Target, an MGMT family protein from Glycomycetaceae (possibly a single domain of it): MQEHEWSEQVEEVLNRLPEGTWTSYGELAELVGTGPRQVARFLAQGYGVANAFRVLRSNGTVSDGFRWSNPTYPDVHDALRCAGIRLSTNRVADSAQRLDAEELRELLKPDFEAHS

Starting binder, a nanobody (VHH): QVQLVESGGGSVQAGGSLRLSCAASGVTFSIIRMGWFRQAPGKQREFVAAIRLRIKFPYYADSVKGRFTITRDNAKNTMYLQMDSLKPEDTAVYYCNARELSDDGDREDYWGQGTQVTVSS

The two are predicted to dock like this:
Amino acid sequence: MQEHEWSEQVEEVLNRLPEGTWTSYGELAELVGTGPRQVARFLAQGYGVANAFRVLRSNGTVSDGFRWSNPTYPDVHDALRCAGIRLSTNRVADSAQRLDAEELRELLKPDFEAHS
Amino acid sequence: QVQLVESGGGSVQAGGSLRLSCAASGVTFSIIRMGWFRQAPGKQREFVAAIRLRIKFPYYADSVKGRFTITRDNAKNTMYLQMDSLKPEDTAVYYCNARELSDDGDREDYWGQGTQVTVSS
């Protein structure tokens, strides 16, 4: 429905991501009831959303359209490794570290106890 | 092949406690999550609790949150469900579950045979 309602949920869930985890545009879209393209557009606008670089394509690759809001930031693959995400030699993130929409919904619950 | 064997079920009065165990064999790196589901007579199987094997991320159904605790002993390949403050509504067959993530991203679930929990008022 309104972009600002679901955009706040996206920001909150990404702020709560456990260390060494990533998710996809599709999983976020399912969580908040919008489309993956809408999520990608929101994140690409550079509002400084925490952990936006940890949102990948469902196959574990960085989106071709990904851009840092600040051009002095490191190569995104180095940032992913620093966040504890394992990457294959082909730069594919480990699918065992992906959170799905069901798990993302748990992060949004008001009484969730985040431990990393 | 993954095999799951539940134990620790039984009968208890309301307000009591039980601890379920799930012994797992054949667990490979592709198993990413283990959990508990339950099914009361005439009802659909419902989620109870889950834990990721290589990430610290336990989570619970709302109906059991604060009363049940899921843990895992990696050395024994055993998962536990501590059930406190039990209510008659918790009466069900409890199933252990393990979820495998295949190379192509498909998910496959393995199930134990179940253990009966009965809570009398």

The site comprised the target's helical residues S95, A96, Q97, E103, E106 and L107, together with loop residues P18 to T21, R86, R98 to D100, K109, D111, F112, H115 and S116. It mixed nonpolar side chains with many charged ones, mostly acidic. All structures and binding outcomes described here were predicted from models, and none was measured. Numbering runs sequentially along each chain and follows no antibody scheme.

At the start, the binder's CDR2 residues R52, I55, F57 and Y59 lay across this site, flanked by I32 and R33 of CDR1 and by L101 and R107 of CDR3. Its framework residues D62 and K65 formed salt bridges with target K109 and D111, respectively. Every edit was made in the binder, on the running best, which was initially the starting design.

In round 1, I55V with F57L produced looser predicted binding than the running best. Binder I55 had rested against target T21, and F57 against target L99, E103, L107 and F112. The variant could not be placed on the target with confidence. Both edits shrank a nonpolar side chain, which may have left the interface underfilled, but their effects could not be separated here.

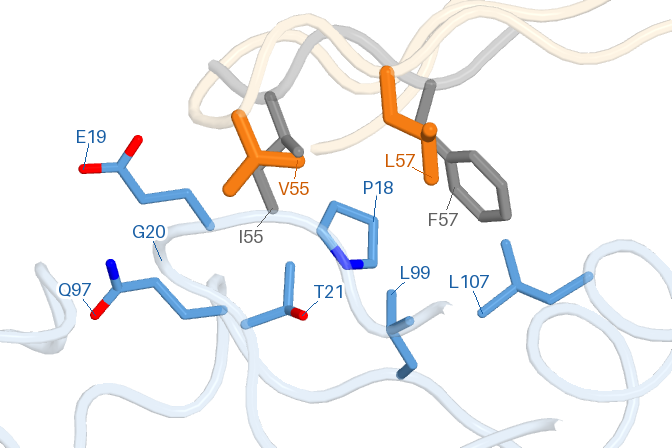
I55V and F57L near target T21, L99 and L107, with old side chains in gray, new ones in orange and target residues in blue. The close-ups each come from a single predicted structure, whose polar contacts are dashed; the text counts only contacts that most of the models share.

In round 2, once the binder acquired P58A and Y59V, the complex was predicted to be less stable. In CDR2, P58 had only grazed target F112, whereas Y59 had lain against target E103 and E106. No reliable pose emerged. Valine may have been too short to replace the tyrosine ring, although removing proline could also have altered the loop.

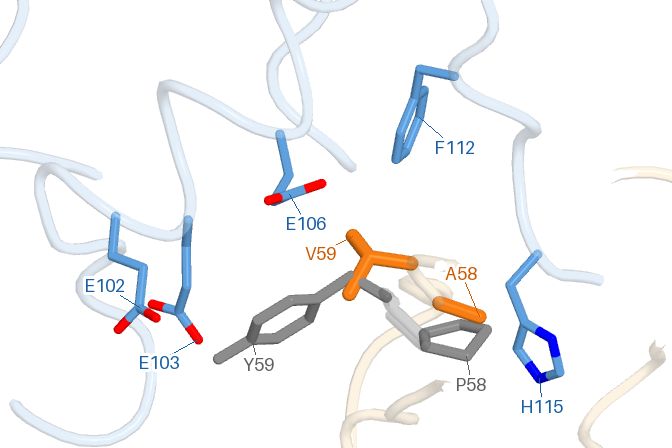
P58A and Y59V near target E103, E106 and F112.

In round 3, F57L alone left the running best as the better predicted binder. The model again failed to settle on a pose, so this edit sufficed for a loss without I55V. Leucine is hydrophobic, but probably could not cover target L99, L107 and F112 as the broad phenyl ring had.

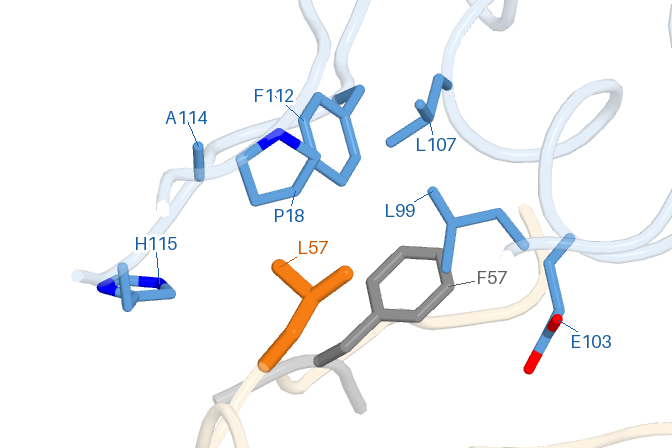
F57L among target L99, E103, L107 and F112.

In round 4, where F57M was made, predicted affinity slipped, and the binder's placement was uncertain. Methionine is longer and more flexible than leucine, yet it too failed to substitute. This suggested that the target's nonpolar patch favored a flat, rigid ring over hydrophobicity alone.

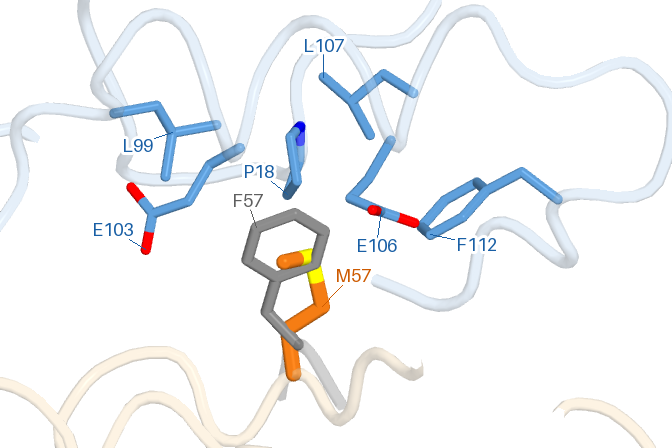
F57M laid onto the earlier design's pose, near target L99, L107 and F112.

In round 5, P58I was predicted to be highly beneficial for binding, and the variant became the running best. Isoleucine touched target F112 as lightly as proline had, and binder R54 now approached the like-charged target R86. These contacts did not explain the gain. One possibility was that a β-branched residue, free of proline's backbone constraint, better positioned the neighboring F57 and Y59.

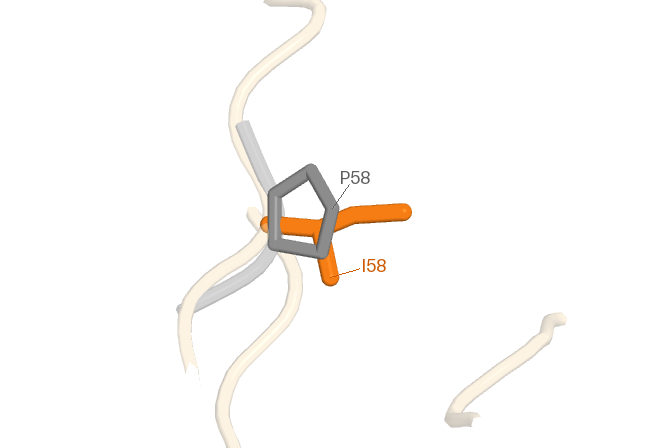
P58I, with no target residue close enough to be drawn.

In round 6, between the running best and the K56P, R99V variant, neither was clearly the better predicted binder. Proline at binder position 56 met target H115 and S116, where lysine had made no lasting contact, while V99 in CDR3 gave up arginine's slight touch on target D100. Binder R33 also paired with target D100, and binder I58 and Y59 reached target H115 and E102, respectively. The added contacts brought no net advantage, and the edits were not kept.

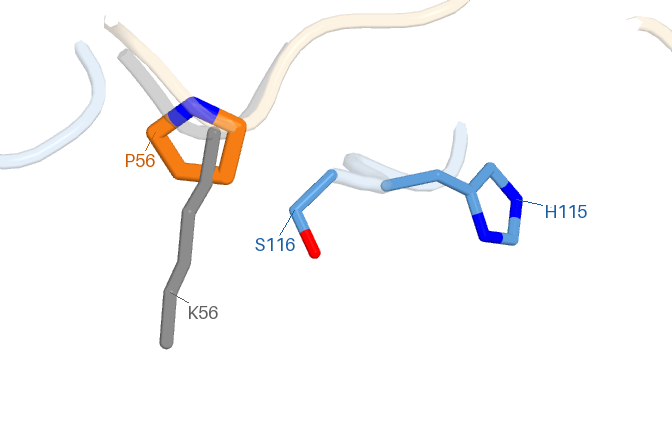
K56P beside target H115 and S116.

In round 7, R33K with F57Y produced looser predicted binding. Binder R33, which by now only brushed target E102 and E103, became a lysine that formed a salt bridge with E103. Binder Y57 lay against target P18, E103 and L107 and hydrogen-bonded to the E103 backbone, but lacked phenylalanine's contacts with target L99 and F112. The new polar bonds may not have repaid that lost packing, though neither edit was tested alone.

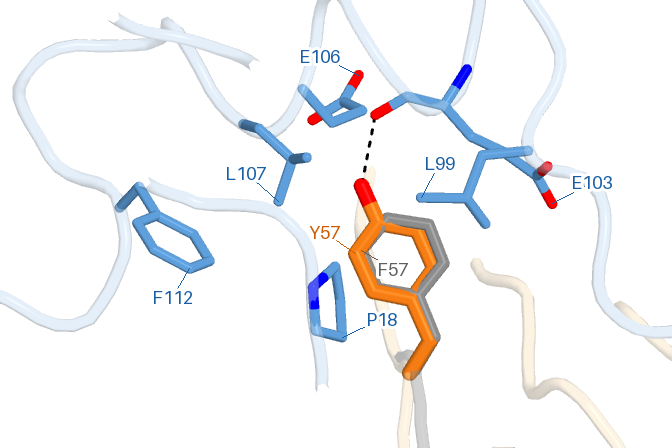
F57Y among target P18, L99, E103, L107 and F112.

In round 8, with I32S and R54T in the binder, the modeled complex was less stable. Serine barely reached target A96, against which isoleucine had packed. Threonine likewise only skimmed A96, and it removed both arginine's proximity to target R86 and its salt bridge with target D94. Any relief of repulsion was apparently outweighed by the lost packing, the lost ion pair, or both.

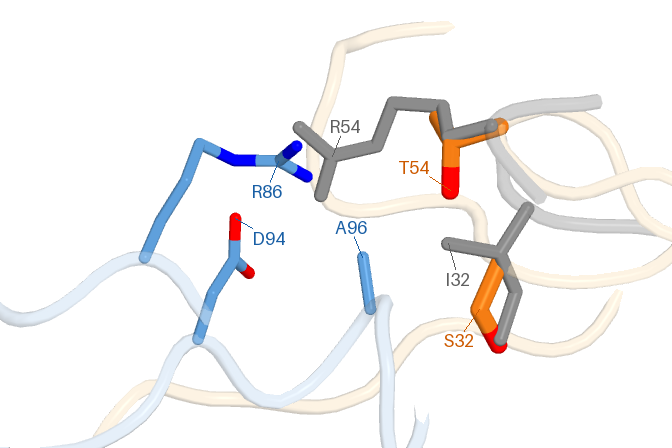
I32S and R54T near target R86, D94 and A96.

In round 9, when Y59S and G105P went ahead, the running best remained by far the better predicted binder. No dependable pose was found. Serine removed the ring that had covered target E103 and E106, and proline stiffened CDR3 where glycine had grazed target R98. Either could have been responsible, although this was a further loss involving a smaller residue at binder position 59.

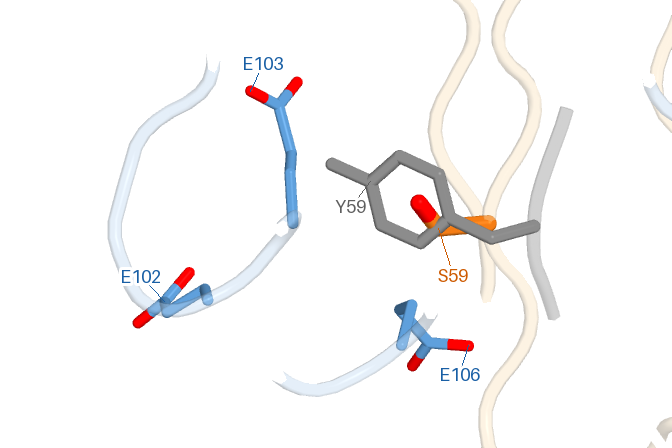
Y59S near target E102, E103 and E106.

In round 10, where F57R was made, predicted affinity fell sharply, and no convincing complex was modeled. Arginine might seem suited to the acidic target E103 and E106 nearby. However, the phenyl ring had also packed against target L99, L107 and F112, where burying a charge would probably be costly.

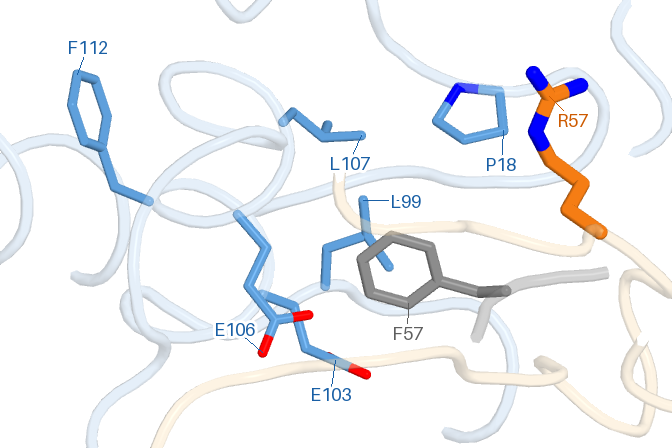
F57R near target L99, E103, E106, L107 and F112.

In round 11, R52D with F57E was predicted to be severely detrimental to binding. Binder R52 had donated a hydrogen bond to the backbone of target A96 and formed a salt bridge with target E103. The variant had no trustworthy pose. Plausibly, it set two carboxylates against an already acidic surface while also removing the ring at binder position 57.

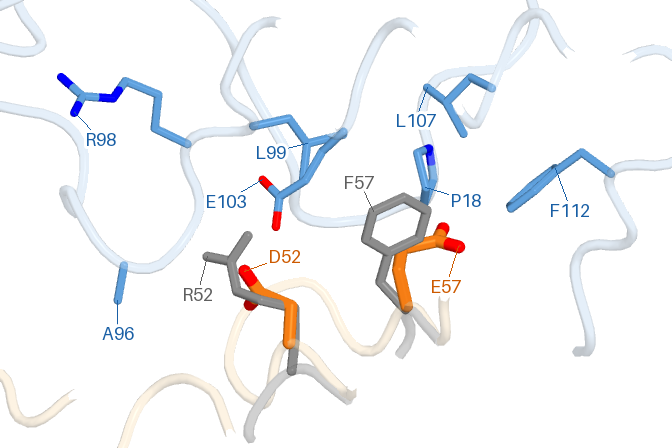
R52D and F57E laid onto the earlier design's pose, near target A96, L99, E103 and L107.

In round 12, of the running best and the R33Q, Y59N variant, the better predicted binder was the running best, by a wide margin. The variant's position on the target was unresolved. Glutamine removed a positive charge near target E102 and E103, and asparagine offered much less surface to target E103 and E106 than tyrosine. Since binder R33 had made only marginal contact, Y59N was the likelier cause, but it was not isolated.

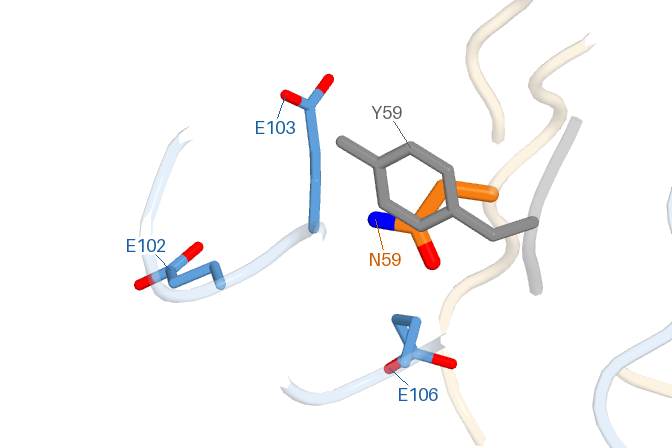
Y59N near target E102, E103 and E106.

In round 13, R52I with I55V produced looser predicted binding, and the pose shifted. Binder I52 packed against target P18 in place of arginine's bonds to target A96 and E103, while binder position 55 kept target Q97 but traded T21 for G20. Binder F57 lost its hold on target L99, E103 and L107. New contacts from binder F47, Y59 and R99 to target E106, L107 and E102, respectively, did not compensate. This suggested that the polar bonds of R52 had helped hold CDR2 in register.

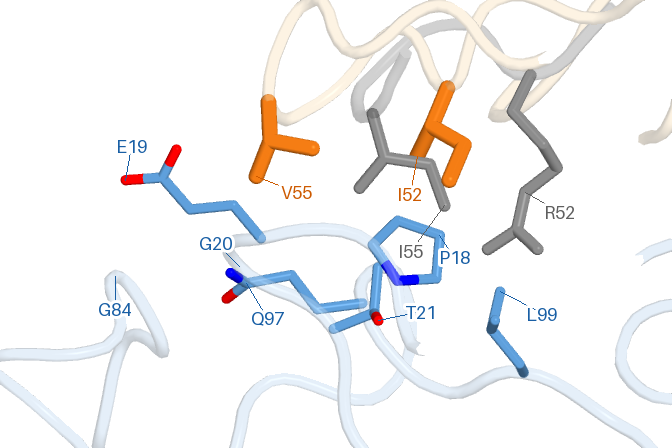
R52I and I55V near target P18, G20, T21 and Q97.

In round 14, after the binder acquired S102Q, the complex was predicted to be about as stable as before. Neither serine nor the longer glutamine at this CDR3 position engaged the target consistently, which probably explained the indifference. The edit was not kept.

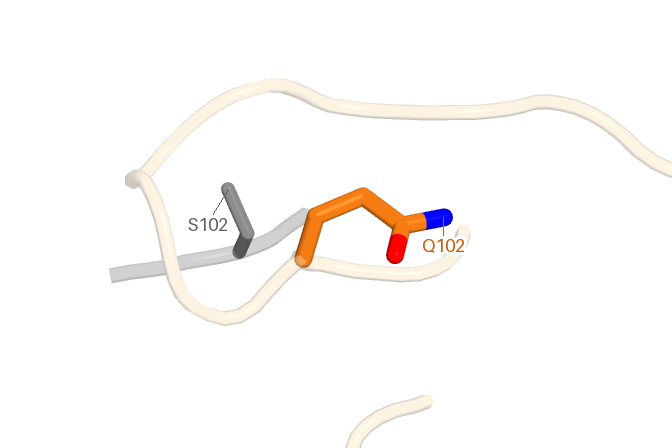
S102Q, with no target residue close enough to be drawn.

In round 15, when D104G went ahead, the running best was roughly matched as a predicted binder and stayed in place. This CDR3 residue had no persistent target contact before or after. Removing its charge and freeing its backbone apparently mattered little.

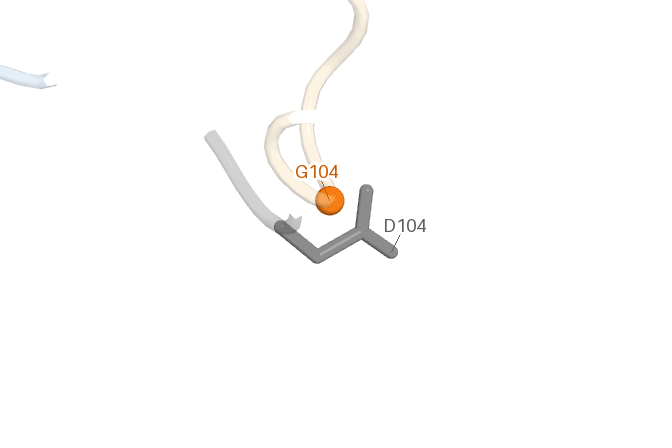
D104G, with no target residue close enough to be drawn.

In round 16, where D103E was made in the binder's CDR3, predicted affinity was essentially preserved. The edit retained the charge and added one methylene group, and neither side chain formed a stable contact with the target. It was not carried forward.

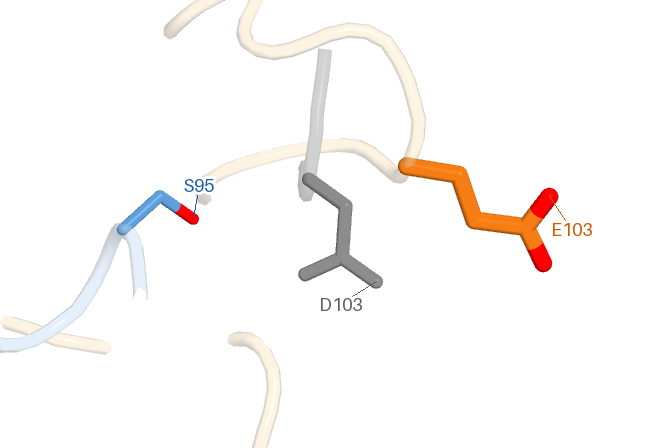
D103E in the binder, near target S95.

In round 17, I55V with K56P was predicted to be beneficial for binding, and both edits joined P58I in the running best. Binder V55 retained isoleucine's contacts with target T21 and Q97. Binder P56 packed against target E19, whereas lysine had lacked a steady partner, and binder F57 added target P18 to its contacts. Proline may have braced CDR2 against this target loop. Both edits had appeared in other pairs without a gain, however, so neither could be credited alone.

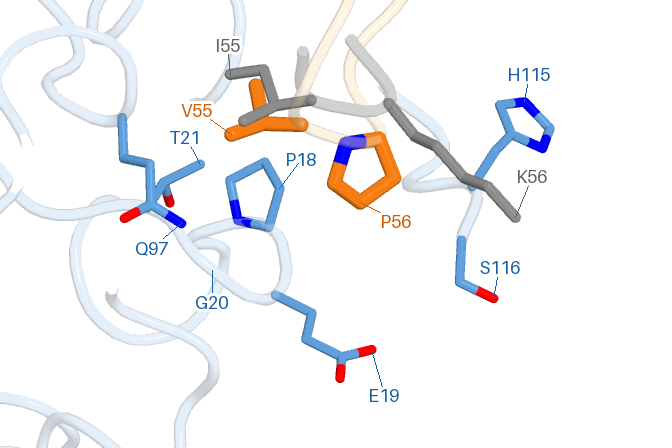
I55V and K56P near target P18, E19, T21 and Q97.

In round 18, of the running best and the I58L variant, the better predicted binder was the running best. Leucine packed against target H115, where isoleucine had merely brushed target F112, so the contacts did not account for the loss. Because the two residues are isomers, the result hinted that isoleucine's β-branched shape mattered, perhaps through the loop's conformation.

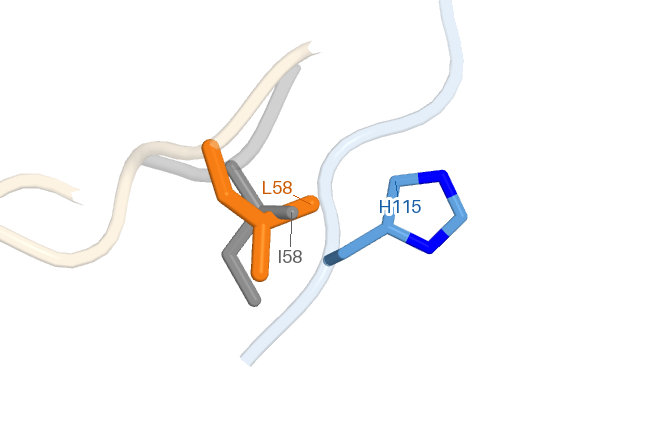
I58L beside target H115.

In round 19, R52Y with Y59R produced much looser predicted binding, with no credible pose. Tyrosine could not reproduce the salt bridge from binder R52 to target E103, and arginine replaced the ring that had rested on target E103 and E106. The binder still carried both residue types, which suggested that their exact placement mattered.

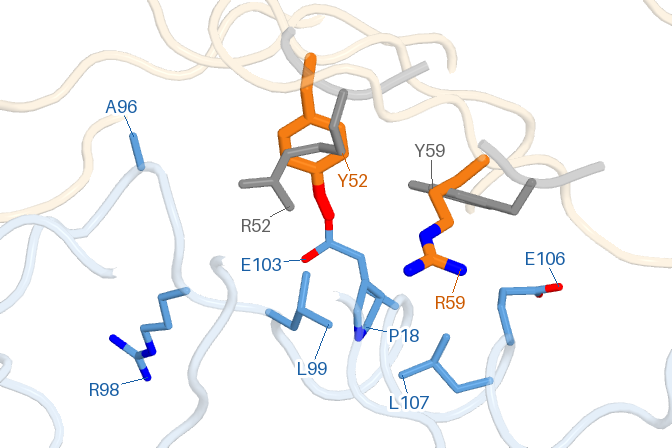
R52Y and Y59R near target A96, E103 and E106.

The best design overall was that of round 17, carrying I55V, K56P and P58I. It was predicted to bind far better than the starting design, although its modeled interface was only moderately confident.

Final binder: QVQLVESGGGSVQAGGSLRLSCAASGVTFSIIRMGWFRQAPGKQREFVAAIRLRVPFIYYADSVKGRFTITRDNAKNTMYLQMDSLKPEDTAVYYCNARELSDDGDREDYWGQGTQVTVSS

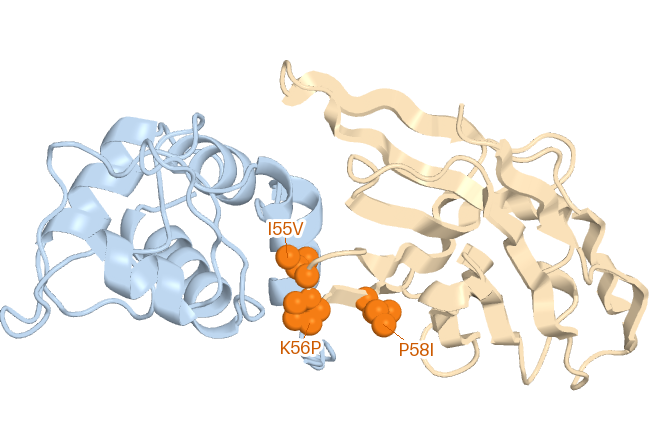
The whole final complex, with the target in pale blue, the binder in pale orange and side chains that differ from the start as orange spheres.

Taken together, the predictions favored an interface carried by the binder's CDR2. Position 57 called for phenylalanine against target P18, L99, E103, L107 and F112. Arginine was favored at 52, bonding to target E103 and the A96 backbone, and tyrosine at 59, lying on target E103 and E106, although both were only ever replaced in paired edits. Isoleucine at 58 gave the largest predicted gain despite scant contact, and valine at 55 with proline at 56 suited target E19, T21 and Q97.

Around this core, the best model retained binder I32 and L101 against target A96 and S95, and salt bridges from binder D62, K65 and R107 to target K109, D111 and D100, respectively. Binder positions 102 to 104 tolerated the edits tried but offered no gain. The predictions disfavored aliphatic or charged residues at binder position 57, leucine at 58, and variants that gave up R52, Y59, or I32 and R54 together. New contacts did not compensate when the packing of F57 was lost.